Interviewer: The target is a DUF4936 domain-containing protein from Betaproteobacteria: MLLNFYIYYRVAPTEAARMRAVVDAVQSALRRDTGIQGRLLRRDDDPSTWMEIYEGVTDPPRFEAALERLLAQHGFDGCLAADARRHTERFTLF

The starting minibinder is: QQQSQQSEQRRRQMIRELLAAVPRLQRELAEAKKKASGGDPAQQKEIAELKEQIEILEGFARSMQ

Co-folded model of the target and the binder:
């Protein structure tokens, strides 16, 4: 099974630099662990709204477990805007 | 030239995928509104979150077009 992941959330404006460092570290480690190179986008009209993109994931359960471990390790949740949540949309490639 | 066409096709596919999640979230929002007729704060928070998800997805789709 081959999936694309689109992950989005709001970042506290005062935490943007710290969150960027967190996501960079997570994505670097994820590439080493899984071979999947992520991308990071910011909405042009709303800089607090970010999207991570991971494409062509062949082992989604293993990928998600690795991602979740790395996010916890790097303190991702502490950089989110108040009451913001990390949202994931998954699509099958066929 | 073919690399550029592939990149544009992937962008269009991403736009379609982001927008495809919106109908599901709209249905979830409608259901949440039915449950929230009593004014429960937890239900109001769910409604606000679903509205935010829809706005974020639609906003990204617009910015990528």
């Amino acid at each position: 099974m081959l999936l694309n992941f689109y992950i989005y959330y709001r970042v506290a404006p005062t935490e943007a630099a710290r969150m960027r460092a967190v996501v960079d570290a997570v994505q670097s480690a994820l590439r080493r662990d899984t071979g999947i190179q992520g991308r990071l986008l910011r909405r042009d009209d709303d800089p607090s709204t970010w999207m991570e993109i991971y494409e062509g994931v062949t082992d989604p359960p293993r990928f998600e477990a690795a991602l979740e471990r790395l996010l916890a390790q790097h303190g991702f949740d502490g950089c989110l805007a108040a009451d913001a949540r990390r949202h994931t949309e998954r699509f099958t490639l066929f | 030239q073919q690399q550029s066409q592939q990149s544009e096709q992937r962008r269009r596919q991403m736009i379609r995928e982001l927008l495809a999640a919106v109908p599901r979230l709209q249905r979830e929002l409608a259901e949440a509104k039915k449950k929230a007729s009593g004014g429960d704060p937890a239900q109001q928070k769910e409604i606000a979150e679903l509205k935010e998800q829809i706005e974020i997805l639609e906003g990204f789709a617009r910015s990528m077009q």

Designer: Nothing here is measured; structures and binding outcomes alike are computed predictions.

Interviewer: The first step pairs p.Gln1Asn with p.Glu17Asp. Binder Gln1 has no steady contact, while Glu17, in helix 1, hydrogen-bonds to target Tyr6 and rests against it and Phe91. Where does the variant land relative to the start?

Designer: Above it, by prediction, so it becomes the parent. Asp17 keeps those contacts, Asn1 stays free, and binder Met14 gains target Arg39. The shorter acid may hold its hydrogen bond with less flexibility, but neither replacement is tested alone.

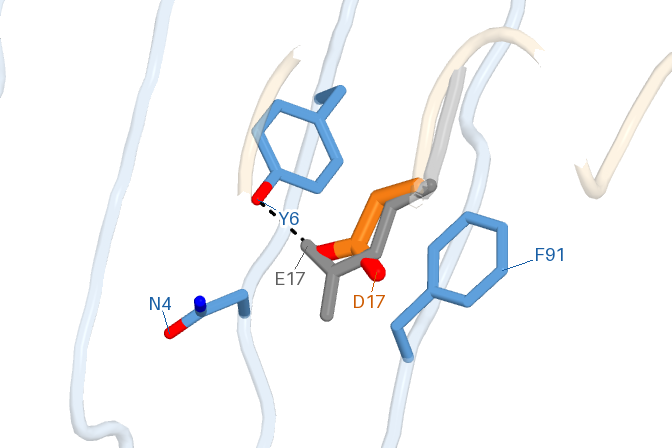
The p.Glu17Asp replacement, old side chain gray and new orange, with target Asn4, Tyr6 and Phe91 in blue. The close-ups each come from a single predicted structure, whose polar contacts are dashed; the text follows the consensus of the predictions, so the two can differ.

Interviewer: Binder Ser63, in helix 2, has no lasting target contact. Good or bad for binding: p.Ser63Leu?

Designer: Neither, as modelled, and the parent stays. Leucine reaches target Arg43, apparently adding little.

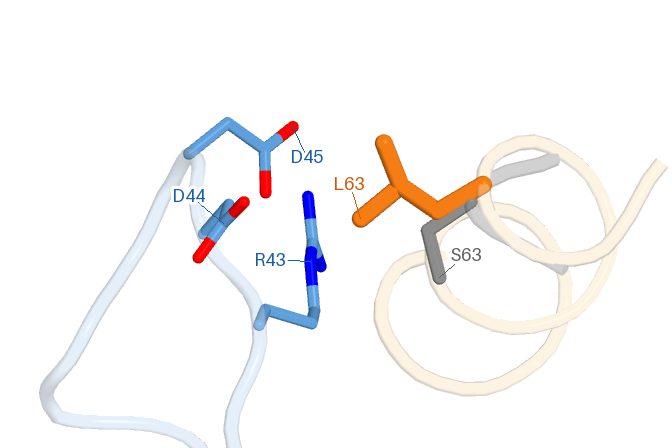
The p.Ser63Leu replacement with target Arg43, Asp44 and Asp45.

Interviewer: Binder Gln9, in helix 1, sits away from the target. Tell me what p.Gln9Glu does to affinity.

Designer: It leaves predicted affinity about unchanged and isn't kept. Glutamate finds no partner either. The salt bridge from binder Lys45 to target Asp83 disappears, suggesting it is dispensable.

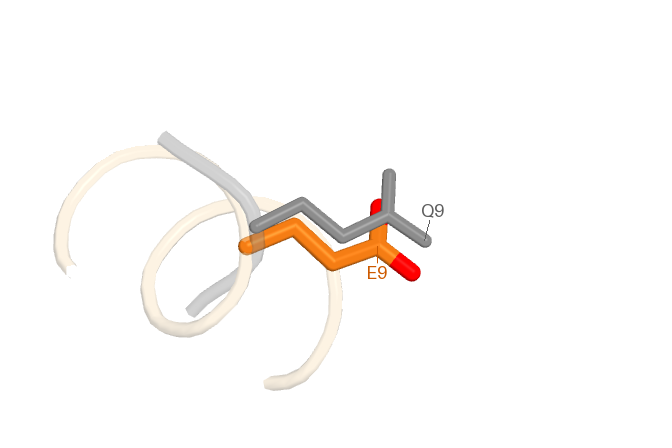
The p.Gln9Glu replacement, with no target residue near enough to draw.

Interviewer: Binder Phe60, in helix 2, nestles against target Leu41, Arg42, Arg43, Thr49, Trp50 and Met51. Does p.Phe60Tyr reduce binding?

Designer: Yes, predicted binding falls sharply. Tyrosine keeps most of the packing and hydrogen-bonds to the target backbone at Leu41, Thr49 and Met51. Burying and accommodating its hydroxyl may cost more than those bonds repay.

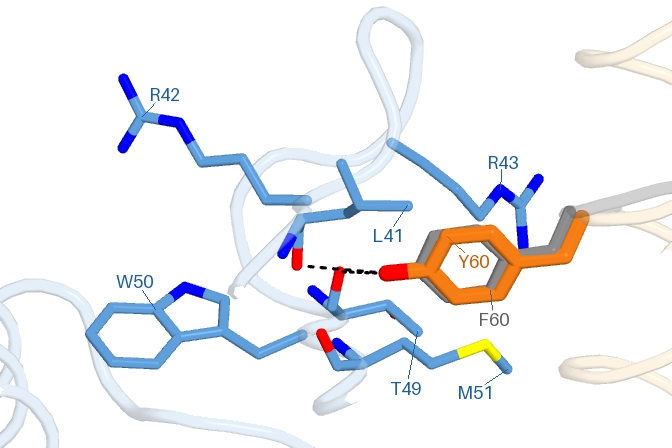
The p.Phe60Tyr replacement with target Leu41 to Arg43 and Thr49 to Met51.

Interviewer: Binder Ala20, in helix 1, touches target Phe91; binder Glu52, in helix 2, lies against target Arg10 and salt-bridges to it. Do p.Ala20Tyr and p.Glu52Asp make a better binder?

Designer: No, a worse one is predicted. Tyr20 still meets Phe91, while Asp52 keeps the bridge without the packing. Either the added bulk or the shortened reach could be responsible.

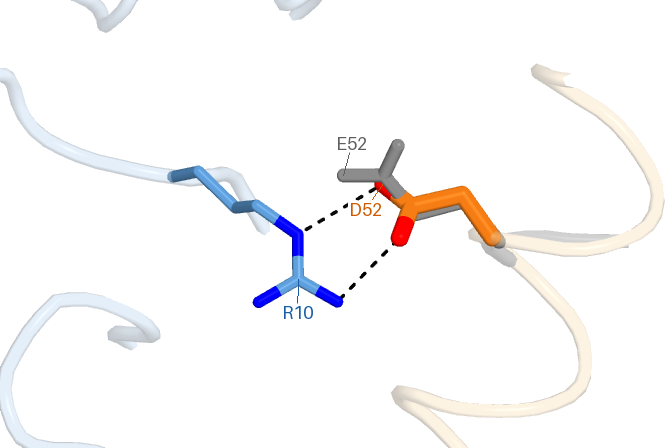
The p.Glu52Asp replacement with target Arg10.

Interviewer: Binder Leu25, in helix 1, only grazes target Tyr8 and Glu89. Would p.Leu25Met bind better or worse than the parent?

Designer: Worse, by prediction. Methionine settles against Glu89, but binder Ala21 loses its contact there. The longer chain may disturb the neighbouring fit.

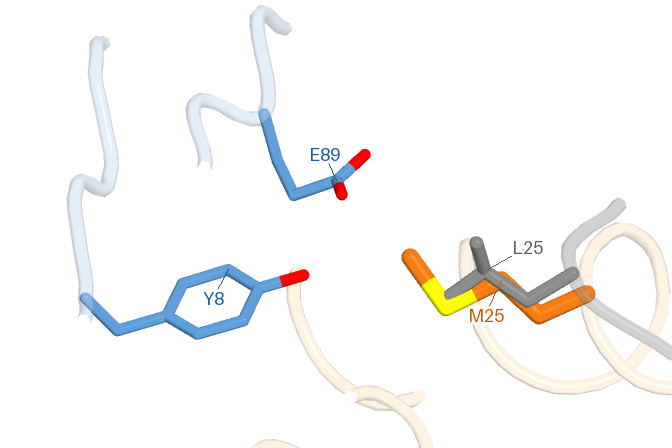
The p.Leu25Met replacement with target Tyr8 and Glu89.

Interviewer: In binder helix 1, Ala21 touches target Glu89 and Phe91, and binder Arg24 salt-bridges to Glu89. Where does p.Ala21Met with p.Arg24Asp land?

Designer: Far below the parent in predicted binding. Met21 adds target Tyr6, but Asp24 loses the bridge. An acid near Glu89 and crowding at position 21 are both plausible causes.

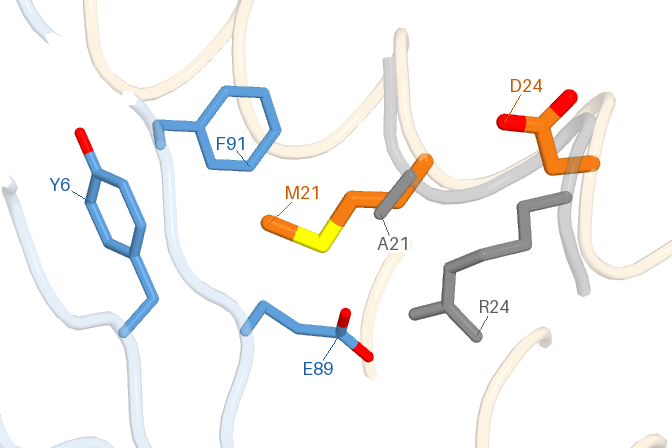
The p.Ala21Met and p.Arg24Asp replacements with target Tyr6, Glu89 and Phe91.

Interviewer: Binder Leu18, in helix 1, lies against target Tyr6 and Met51; binder Met64, late in helix 2, brushes target Leu41. Good or bad: p.Leu18Glu with p.Met64Asp?

Designer: Very bad, as modelled. Glu18 keeps only Met51, and Asp64 has no stable contact. Burying a charge in leucine's hydrophobic spot is probably costly, though the step doesn't separate the replacements.

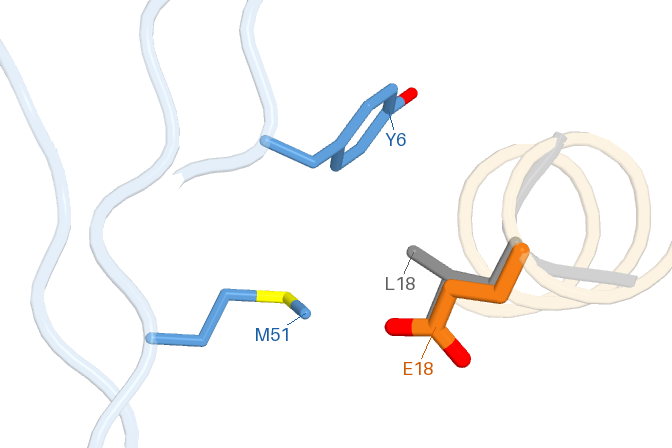
The p.Leu18Glu replacement with target Tyr6 and Met51.

Interviewer: Binder Arg24 pairs with target Glu89, and binder Phe60 covers the patch around target Trp50. Tell me what p.Arg24Tyr with p.Phe60Trp does to affinity.

Designer: It greatly lowers predicted affinity. Tyr24 loses touch with the target, while Trp60 meets the same residues as phenylalanine. The missing bridge, the larger ring or both may be to blame.

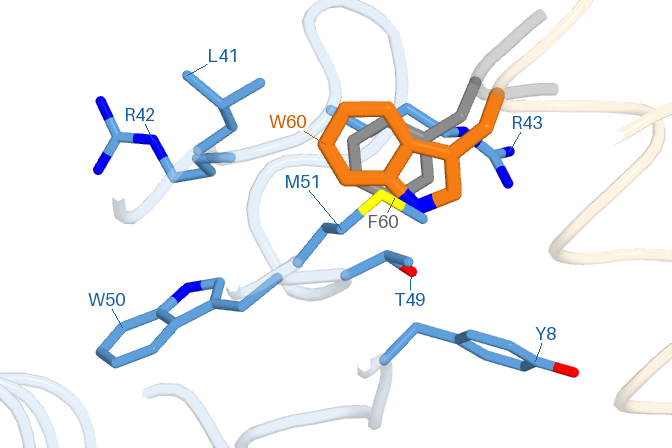
The p.Phe60Trp replacement with target Tyr8, Leu41 to Arg43 and Thr49 to Met51.

Interviewer: Binder Ala20 meets target Phe91, and binder Gly59, in helix 2, skims target Arg43. Does p.Ala20Phe with p.Gly59Lys reduce binding?

Designer: Yes, severely, by prediction. Phe20 keeps Phe91. Lys59 bridges to target Asp45 but presses a positive charge against Arg43, and binder Glu55 loses its bridges to target Arg10 and Arg43. Disrupting that network may outweigh the new pair, although Phe20 could contribute.

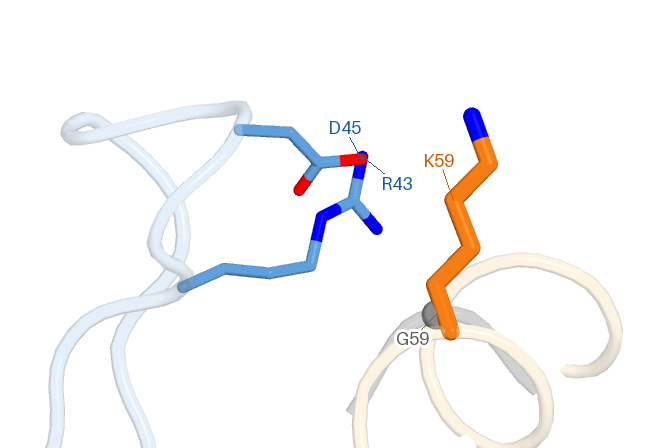
The p.Gly59Lys replacement with target Arg43 and Asp45.

Interviewer: Back to binder Leu25, at the fringe of target Tyr8 and Glu89. Does p.Leu25Phe make a better binder?

Designer: No, a worse one, as computed. Like methionine, the ring leans on Glu89 without benefit, suggesting that leucine's shape matters more than extra contact.

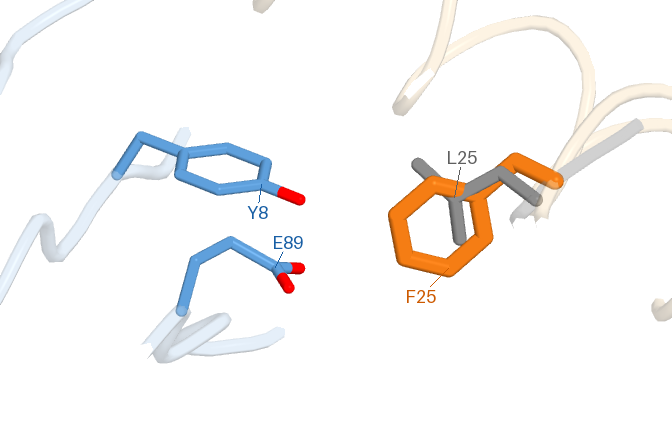
The p.Leu25Phe replacement with target Tyr8 and Glu89.

Interviewer: Binder Glu52 pairs with target Arg10; binder Ile56, a turn along, touches target Tyr8, Arg10 and Thr49. Would p.Glu52Arg with p.Ile56Val bind better or worse?

Designer: About the same is predicted, so the parent stays. Arg52 brings like charge against Arg10, and Val56 keeps only Tyr8 and Thr49. Binder Glu49 trades its bridge to target Arg85 for a hydrogen bond to target His87. The contacts don't readily explain this tolerance.

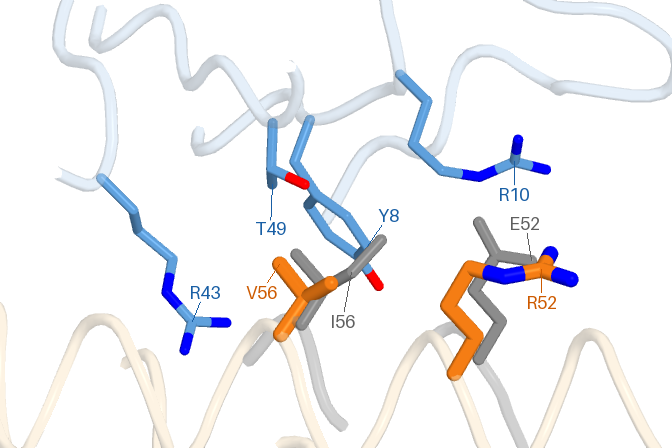
The p.Glu52Arg and p.Ile56Val replacements with target Tyr8, Arg10, Arg43 and Thr49.

Interviewer: Binder Ala20 touches target Phe91, and binder Glu55, in helix 2, bridges target Arg10 and Arg43. Where does p.Ala20Leu with p.Glu55Pro land?

Designer: Far below the parent, by prediction. Leu20 keeps Phe91, but Pro55 loses both bridges and hardly reaches Arg43. Proline probably also distorts the helix; leucine's share is unknown.

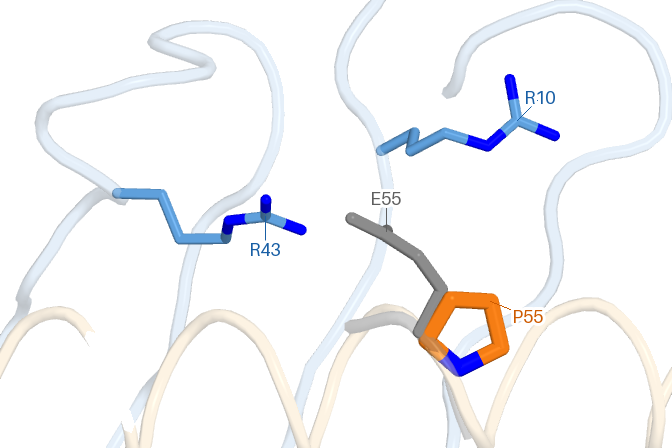
The p.Glu55Pro replacement with target Arg10 and Arg43.

Interviewer: Binder Met14, in helix 1, contacts target Tyr6, Arg39 and Ile53. Good or bad: p.Met14Val?

Designer: Good for predicted binding, and this becomes the parent. Valine keeps Tyr6 and Ile53 while giving up Arg39. A compact, less flexible side chain may cover this hydrophobic patch at lower cost.

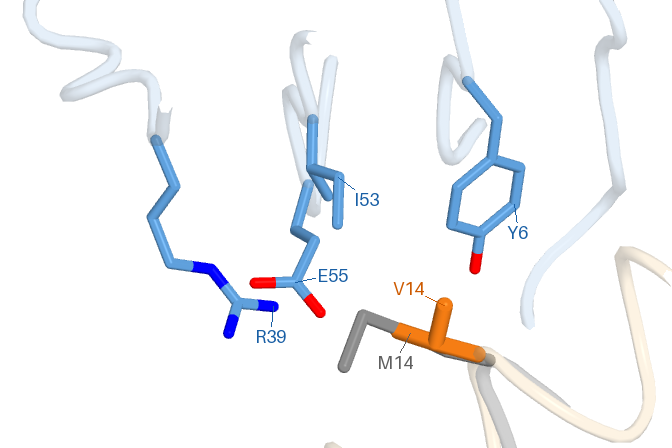
The p.Met14Val replacement with target Tyr6, Arg39, Ile53 and Glu55.

Interviewer: Binder Ile56 sits against target Tyr8, Arg10 and Thr49. Tell me what p.Ile56Lys does to affinity.

Designer: It lowers predicted affinity steeply. Lysine keeps those neighbours and hydrogen-bonds to Thr49, but puts positive charge beside target Arg10, which loses its bridge to binder Glu55. Repulsion and partial charge burial are likely reasons.

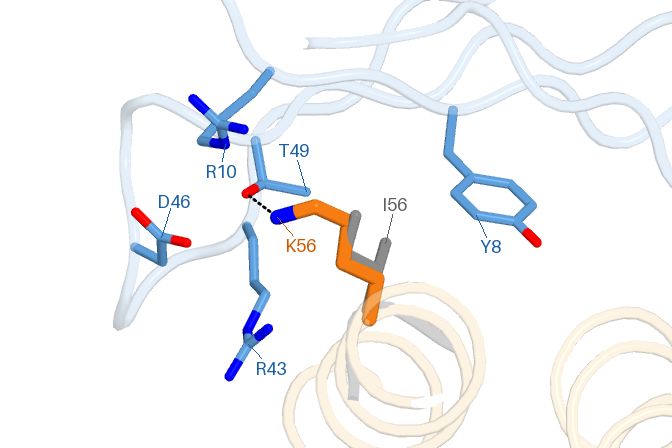
The p.Ile56Lys replacement with target Tyr8, Arg10, Arg43, Asp46 and Thr49.

Interviewer: Binder Gln13 just brushes target Tyr6, while its neighbour Val14 rests on target Tyr6 and Ile53. Does p.Gln13Arg with p.Val14Thr reduce binding?

Designer: No, predicted binding holds, though the parent stays. Arg13 salt-bridges to target Glu55 and touches target Leu93, while the more polar Thr14 loses Ile53. Gain and loss may cancel.

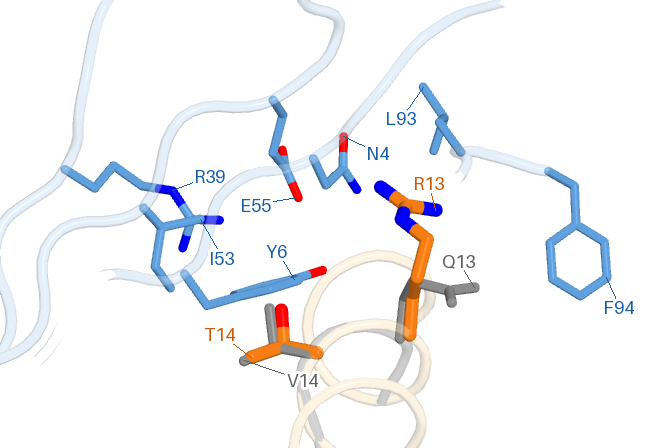
The p.Gln13Arg and p.Val14Thr replacements with target residues including Tyr6, Ile53, Glu55 and Leu93.

Interviewer: Which design comes out best?

Designer: The one carrying p.Gln1Asn, p.Met14Val and p.Glu17Asp, predicted to bind better than the start, with a confidently modelled interface: NQQSQQSEQRRRQVIRDLLAAVPRLQRELAEAKKKASGGDPAQQKEIAELKEQIEILEGFARSMQ

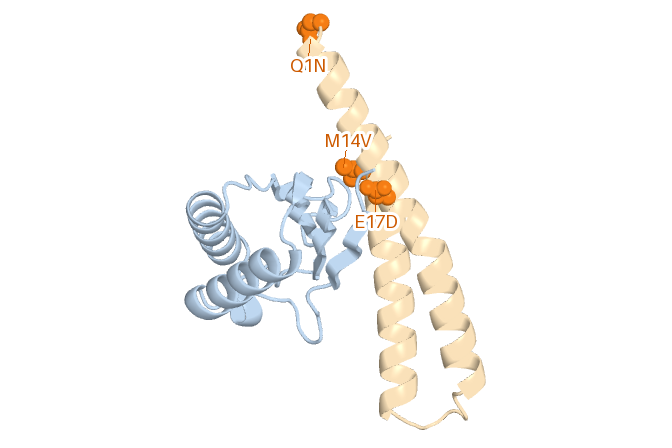
The final complex, target pale blue and binder pale orange, with side chains changed from the start as orange spheres.

Interviewer: What does this target want from a binder?

Designer: The predictions favor two helices laying closely fitted nonpolar side chains across its strands. On helix 1, that means binder Val14 and Leu18 over target Tyr6, Met51 and Ile53, with binder Asp17 hydrogen-bonding to Tyr6. Leucine is preferred at 25, and alanines at 20 and 21 look safest, though larger residues there appear only in paired replacements.

On helix 2, they favor phenylalanine at 60 and an uncharged, branched residue at 56, with binder Gln53 and Leu57, both unvaried, against target Tyr8. Around this core, they support keeping binder Arg24 opposite target Glu89 and binder Glu55 opposite target Arg10 and Arg43, again on paired evidence.

They disfavor a hydroxyl on the ring at 60 and lysine at 56, and probably an acid at 18, proline at 55 and lysine at 59. Extra contacts alone are a poor guide to better predicted binding.